Engineer: The target is a PaaI family thioesterase from a Syntrophomonadaceae bacterium.

Its sequence is: MSEIENRGLEEELFNVLVEHNLQAPFYNMLGLKPTGLGKGWARYSLTLNRQHCNAQGIPHGGVIATMADTAMGNALGTMGIRPLTAELTLHLINSPQVGAQVVVEAEVVSTGSRLGFTKAIVTCEGRIVATAQGCFVNAGPVGP

The starting minibinder is: SLFTEEEKKELTEQMAFVRQYMAMEMGEPYKDGNFTMTKIGDHTVEVTTEDGTKTFNILDEDQFEEIAALFVEALEAEQ

Folding the sequences together gives this model.
Amino acid sequence: MSEIENRGLEEELFNVLVEHNLQAPFYNMLGLKPTGLGKGWARYSLTLNRQHCNAQGIPHGGVIATMADTAMGNALGTMGIRPLTAELTLHLINSPQVGAQVVVEAEVVSTGSRLGFTKAIVTCEGRIVATAQGCFVNAGPVGP
Amino acid sequence: SLFTEEEKKELTEQMAFVRQYMAMEMGEPYKDGNFTMTKIGDHTVEVTTEDGTKTFNILDEDQFEEIAALFVEALEAEQ
């Protein structure tokens, strides 16, 4: 089992978040994997294959959007907030190649009583693939 | 609808603040009339108004909501 970096989260919260990620059917279907969790921060990776591509063999922009949404939501999860996506803004900059490992890092920008605001950057081989911003509804505390 | 009318208002106001915040450089002030805000640390913003100077941690729920409201009030004062 791959090691996931714990950047200072209490063990109980870290384990709950890891368990939620391991059991997420959509993440498993895509091969989207957490690689780091910390307070207000999350990192994920995905190795692109042909199942991620459109009919022309180009990686689907929706896969990149899913990476950003997942990382930004889980960054809020590390703050104890169960997130529901309300708005996702994605700026696609460079297309990654099939076979490449794509990495997303997200961080919490601010949190209010009902909303959380996040940003993410998606990279591949040192180049920027996308930038993202997100707004999430606080659906209550993270729980088992 | 995903949001009540109150939630839509809060989203718009808080997003306006966050967009300005993310566009700012560390230590460079944003000024609008008597309202000044400056990033002074990670998630930390200093605001100066005619009532004085206060520091906000935008990861703190109440402080974020307060600074977002102050920012939008400054924009809407327009004169």

All structures and binding effects here come from computation rather than measurement.

In the first trial, would the binder's p.His43Leu variant bind better or worse than its parent, the starting design?

Analyst: Worse, by prediction. The binder's His43, in a loop, hydrogen-bonds to the backbone of target Val108 and rests against target Val109. The variant has no reliable placement, perhaps because leucine's side chain cannot make that bond.

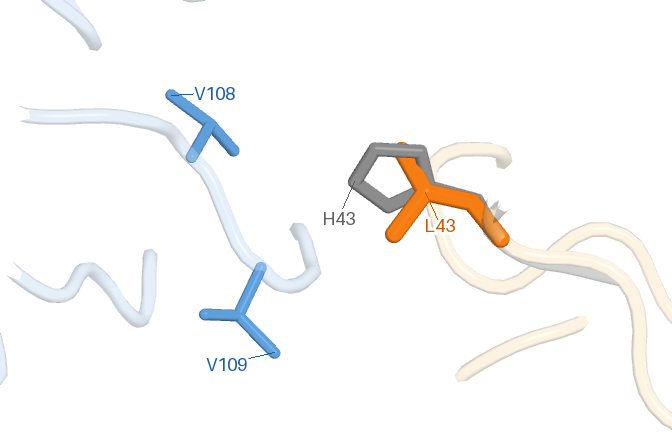
The p.His43Leu variant is overlaid on the parent's pose near target Val108 and Val109, with the old side chain gray, the new one orange and target residues blue. These views use one predicted model apiece and draw its polar contacts as dashes; the discussion ignores those that don't recur across predictions.

Engineer: What is the effect of p.Glu6Trp on binding?

Analyst: Neutral, in the model. Glu6, in the binder's first helix, has no stable target contact. Tryptophan reaches target Arg114, but without evident benefit, so the parent stays.

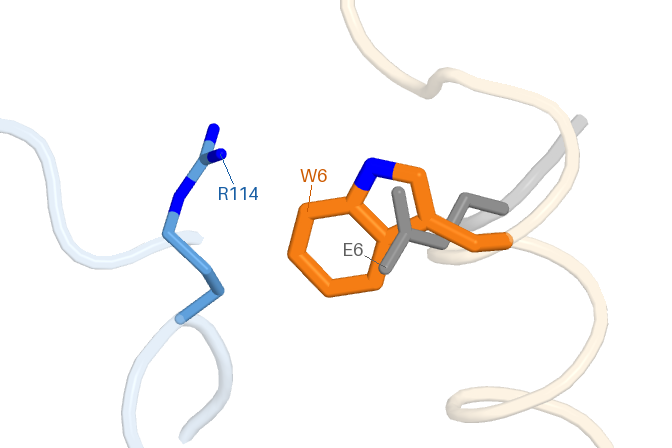
The p.Glu6Trp edit is shown with target Arg114.

Engineer: Does the p.Gln14Met variant lose affinity?

Analyst: Yes, it is predicted to. Gln14, on the binder's first helix, lies against target Phe117. Methionine might seem a good partner for an aromatic ring, yet the variant's docking is uncertain, and the contacts don't explain why.

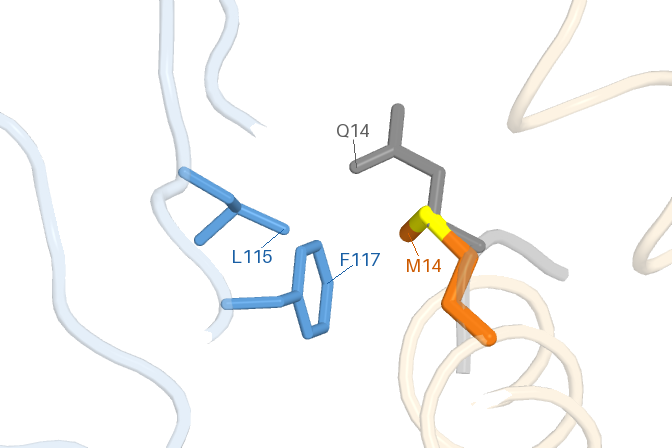
The p.Gln14Met edit is shown with target Leu115 and Phe117.

Engineer: How would p.Leu59Phe change the interaction?

Analyst: The prediction is that it likely wouldn't. The binder's loop residue Leu59 touches target Val108, and its backbone hydrogen-bonds to target Thr111. Phenylalanine keeps the first contact and adds target Met79, but binder positions 58 and 59 both lose their backbone bonds to Thr111. Gain and loss may cancel, and the edit is not kept.

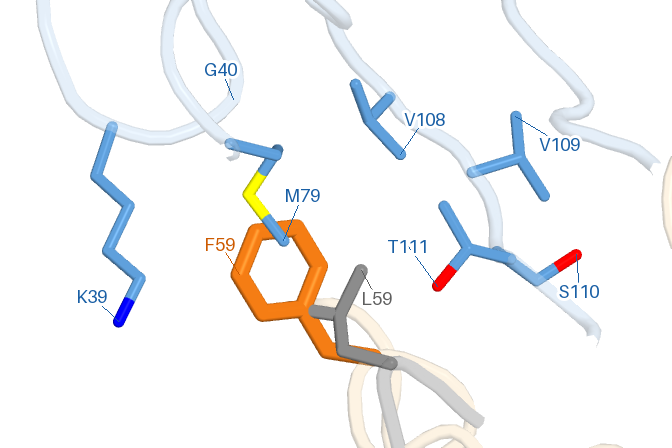
The p.Leu59Phe edit is shown with target residues including Met79, Val108 and Thr111.

Engineer: How does p.Thr55Ile affect affinity?

Analyst: It has no discernible predicted effect. On the binder's fourth strand, neither threonine nor isoleucine consistently touches the target. The parent is unchanged.

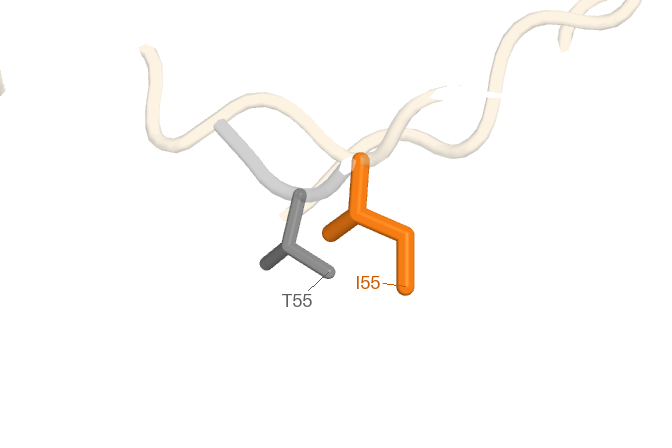
The p.Thr55Ile edit is shown, with no target residue near enough to draw.

Engineer: In the model, does p.Phe3Lys tighten or loosen the complex?

Analyst: It loosens the modelled complex. Phe3, in the binder's opening loop, sits against target Ala86 and Val137. With lysine, no dependable binding arrangement emerges; a charged side chain probably suits this nonpolar patch poorly.

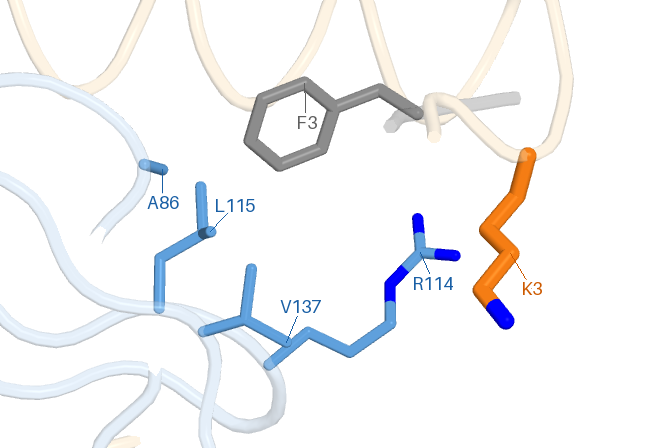
The p.Phe3Lys variant is overlaid on the parent's pose near target Ala86, Arg114, Leu115 and Val137.

Engineer: Would p.Glu6Asp bind better or worse than the parent?

Analyst: Neither; predicted binding is about the same, so the parent stays. Aspartate, like glutamate, finds no lasting partner on the target. Together with the tryptophan result, this suggests binder position 6 is tolerant.

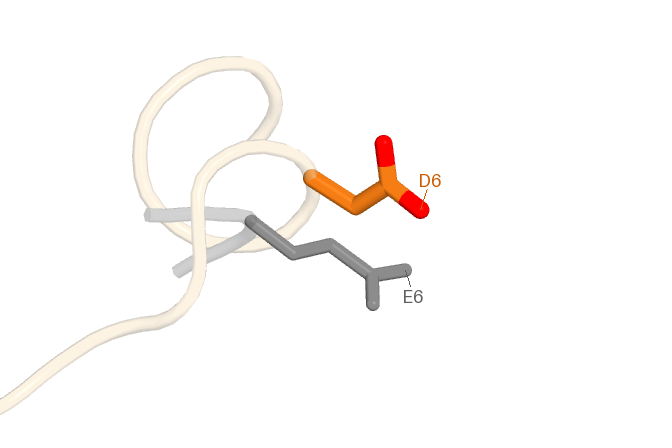
The p.Glu6Asp edit is shown with the parent overlaid on the new pose and no target residue nearby.

Engineer: What's the effect of p.Glu65Arg?

Analyst: Positive, by prediction, and this variant becomes the parent. Glu65, in the binder's second helix, touches target Gly112 and hydrogen-bonds to target Ser113, whereas arginine holds no steady contact. Elsewhere, binder Met15 gains contacts with target Glu87 and Gln133, including a backbone hydrogen bond to the latter. Binder Leu11, Met22 and Ile58 lose packing against target Leu115, Gln133 and Ser110, respectively. The benefit may therefore come indirectly, from a shift in how the binder sits.

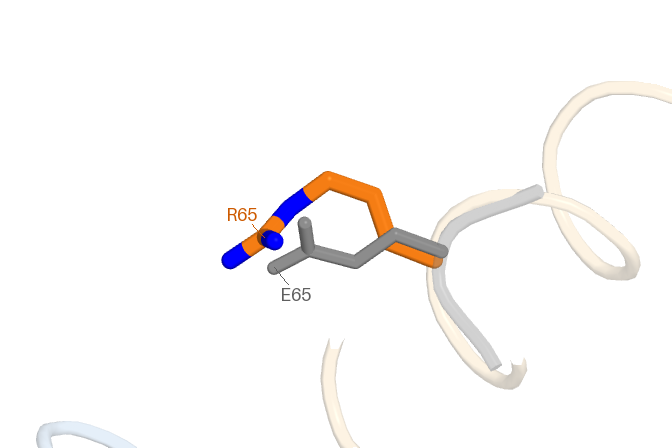
The p.Glu65Arg edit is shown with the earlier binder overlaid on the new pose and no target residue nearby.

Engineer: Does p.Arg19Asn cost affinity?

Analyst: Yes, computed affinity drops. Arg19, on the binder's first helix, both touches and hydrogen-bonds to target His91. Asparagine instead meets target Gln133, bonding to it through its own backbone, and binder Met22 regains contact there. Asparagine is probably too short to reach His91.

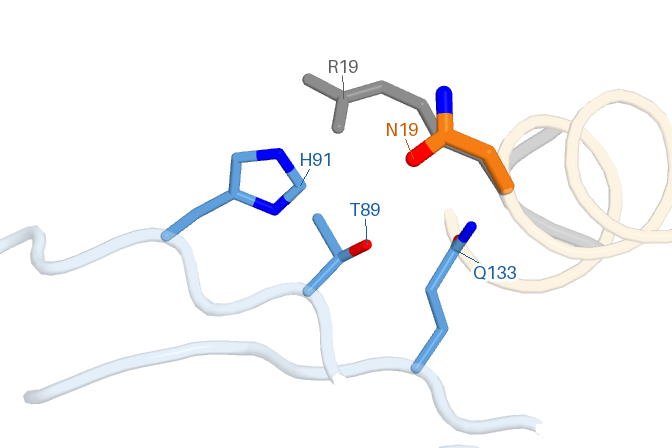
The p.Arg19Asn edit is shown with target Thr89, His91 and Gln133.

Engineer: How would p.Ile58Leu change the interaction?

Analyst: It is expected to strengthen it, and the edit is carried forward. Either residue in this binder loop makes the same backbone hydrogen bond to target Ser110, so the contacts leave the gain unexplained.

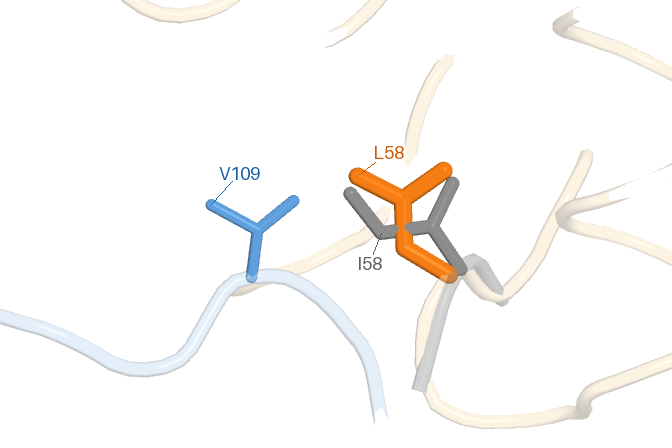
The p.Ile58Leu edit is shown with target Val109.

Engineer: Evaluate the effect of p.Met15Ala on affinity.

Analyst: Predicted affinity decreases sharply. From the first helix, binder Met15 nestles among target Glu87, Phe117, Gln133, Gly134 and Cys135. The alanine variant cannot be placed with confidence, presumably because a methyl group cannot fill the space that long, flexible methionine occupies against these strands.

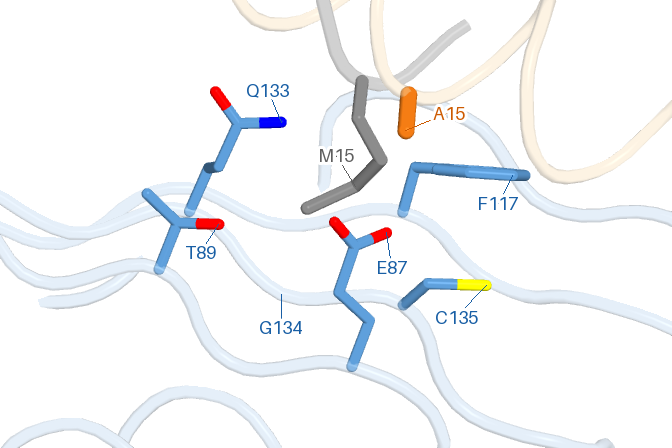
The p.Met15Ala edit is shown with target Glu87, Thr89, Phe117, Gln133, Gly134 and Cys135.

Engineer: Does p.Arg19Leu tighten or loosen the complex?

Analyst: It loosens the modelled complex greatly. In the current parent, Arg19 lies against target His91 and Gln133, while leucine keeps only Gln133. A shorter, nonpolar side chain seems a poor match for these polar neighbours.

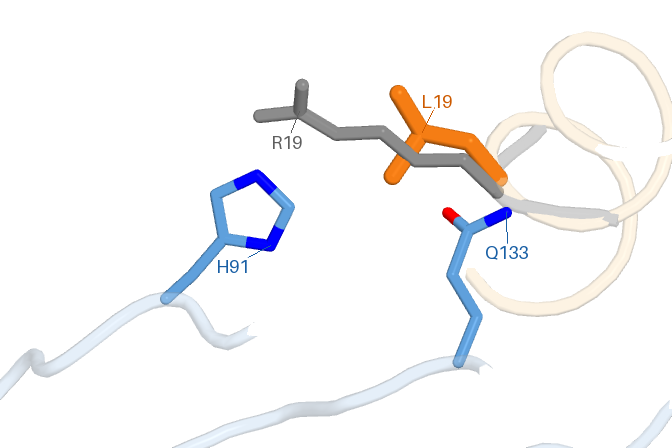
The p.Arg19Leu edit is shown with target His91 and Gln133.

Engineer: Would p.Arg19Tyr bind better or worse than the parent?

Analyst: Worse, in the prediction. Tyrosine touches both target His91 and Gln133, as arginine does, so reach alone appears insufficient. All three replacements suggest that arginine's charge or flexible, hydrogen-bonding side chain matters.

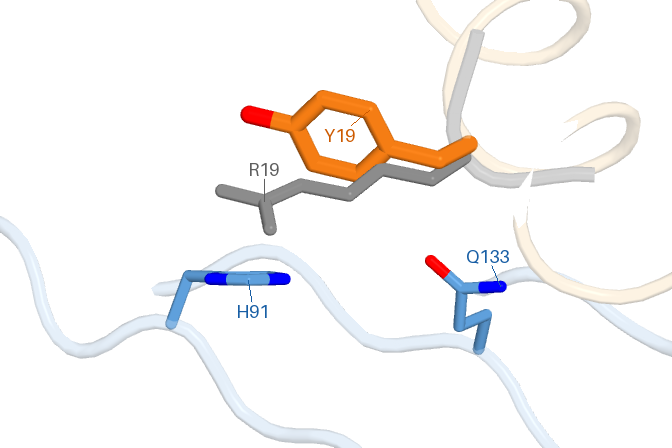
The p.Arg19Tyr edit is shown with target His91 and Gln133.

Engineer: Does the p.Leu11Met variant lose affinity?

Analyst: No, it gains predicted affinity and becomes the parent. Leu11, on the binder's first helix, contacts target Phe117 and Cys135; methionine keeps Cys135 and trades Phe117 for target Leu115. Binder Val18 also leaves Phe117, and binder Lys39 no longer sits close to target Lys119. A better fit of the unbranched chain, or less repulsion between the lysines, could contribute.

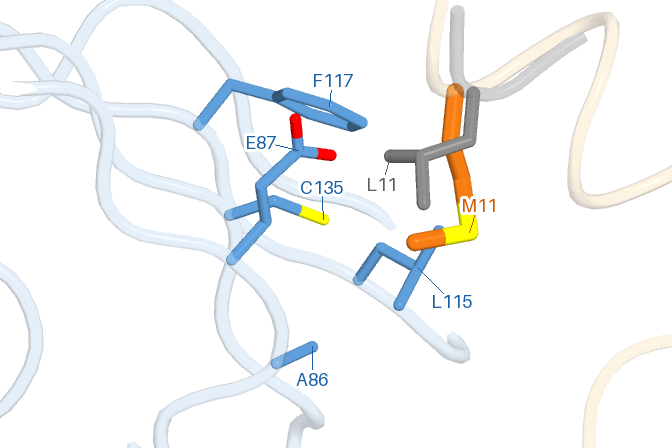
The p.Leu11Met edit is shown with target Ala86, Glu87, Leu115, Phe117 and Cys135.

Engineer: How would p.Phe3Ala change the interaction?

Analyst: It would weaken it greatly, according to the model. Binder Phe3 now covers target Ala86, Arg114 and Val137, and alanine holds none of them. Binder Leu2 also loses its backbone hydrogen bond to Arg114. Binder Val18 returns to target Phe117, but the two lysines are close again. The ring probably anchors this end of the binder.

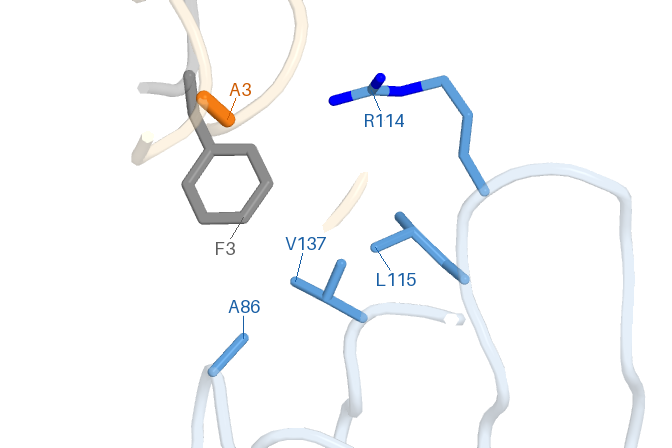
The p.Phe3Ala edit is shown with target Ala86, Arg114, Leu115 and Val137.

Engineer: What does p.Phe64Leu do to affinity?

Analyst: Computed affinity falls steeply. Phe64, on the binder's second helix, presses against target Ser110 and Phe117. With leucine, the bound arrangement is uncertain. Being hydrophobic is apparently not enough here; the ring's size or its pairing with another aromatic ring may matter.

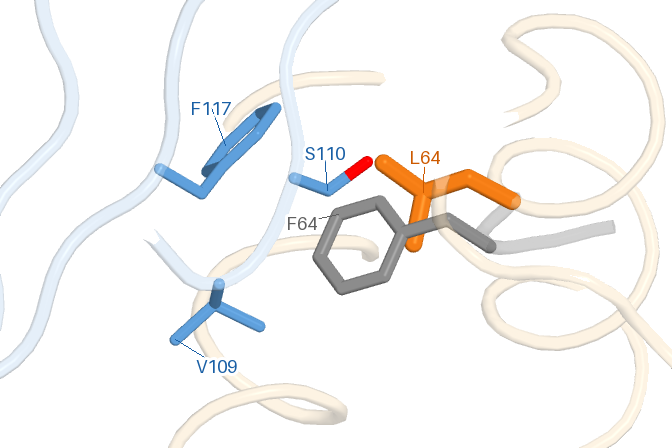
The p.Phe64Leu edit is shown with target Val109, Ser110 and Phe117.

Engineer: Which design is best overall?

Analyst: The one carrying p.Leu11Met+p.Ile58Leu+p.Glu65Arg. It is predicted to bind far better than the starting design, with a confidently modelled interface.

Its sequence is: SLFTEEEKKEMTEQMAFVRQYMAMEMGEPYKDGNFTMTKIGDHTVEVTTEDGTKTFNLLDEDQFREIAALFVEALEAEQ

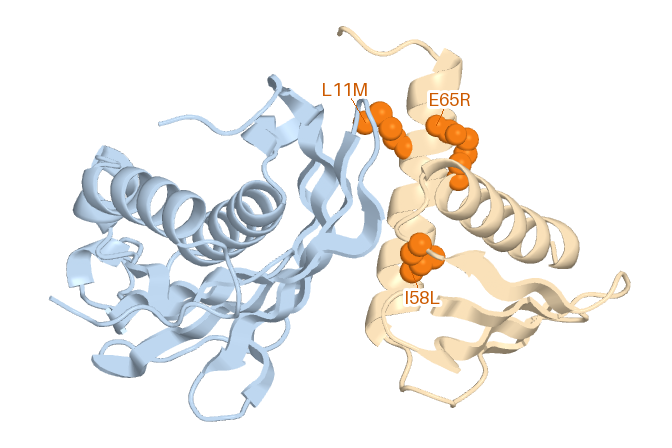
The whole final complex is shown with the target pale blue, the binder pale orange and the side chains that differ from the start as orange spheres.

Engineer: What does this target want from a binder?

Analyst: The predictions favor substantial nonpolar side chains against the target's strands: binder Phe3 on target Ala86 and Val137, binder Met11 and Met15 around target Cys135, and binder Phe64 on target Phe117. They also favor particular polar residues: binder Arg19 by target His91 and Gln133, binder His43 bonding to the backbone of target Val108, and glutamine over methionine at binder position 14.

In the binder, leucine is preferred to isoleucine at 58 and arginine to glutamate at 65, though their own contacts don't say why. Positions 6, 55 and 59 tolerate the edits tried. The predictions argue against shrinking Phe3, Met15 or Phe64, putting lysine at position 3, or replacing Arg19 or His43 with residues that lack their polar chemistry.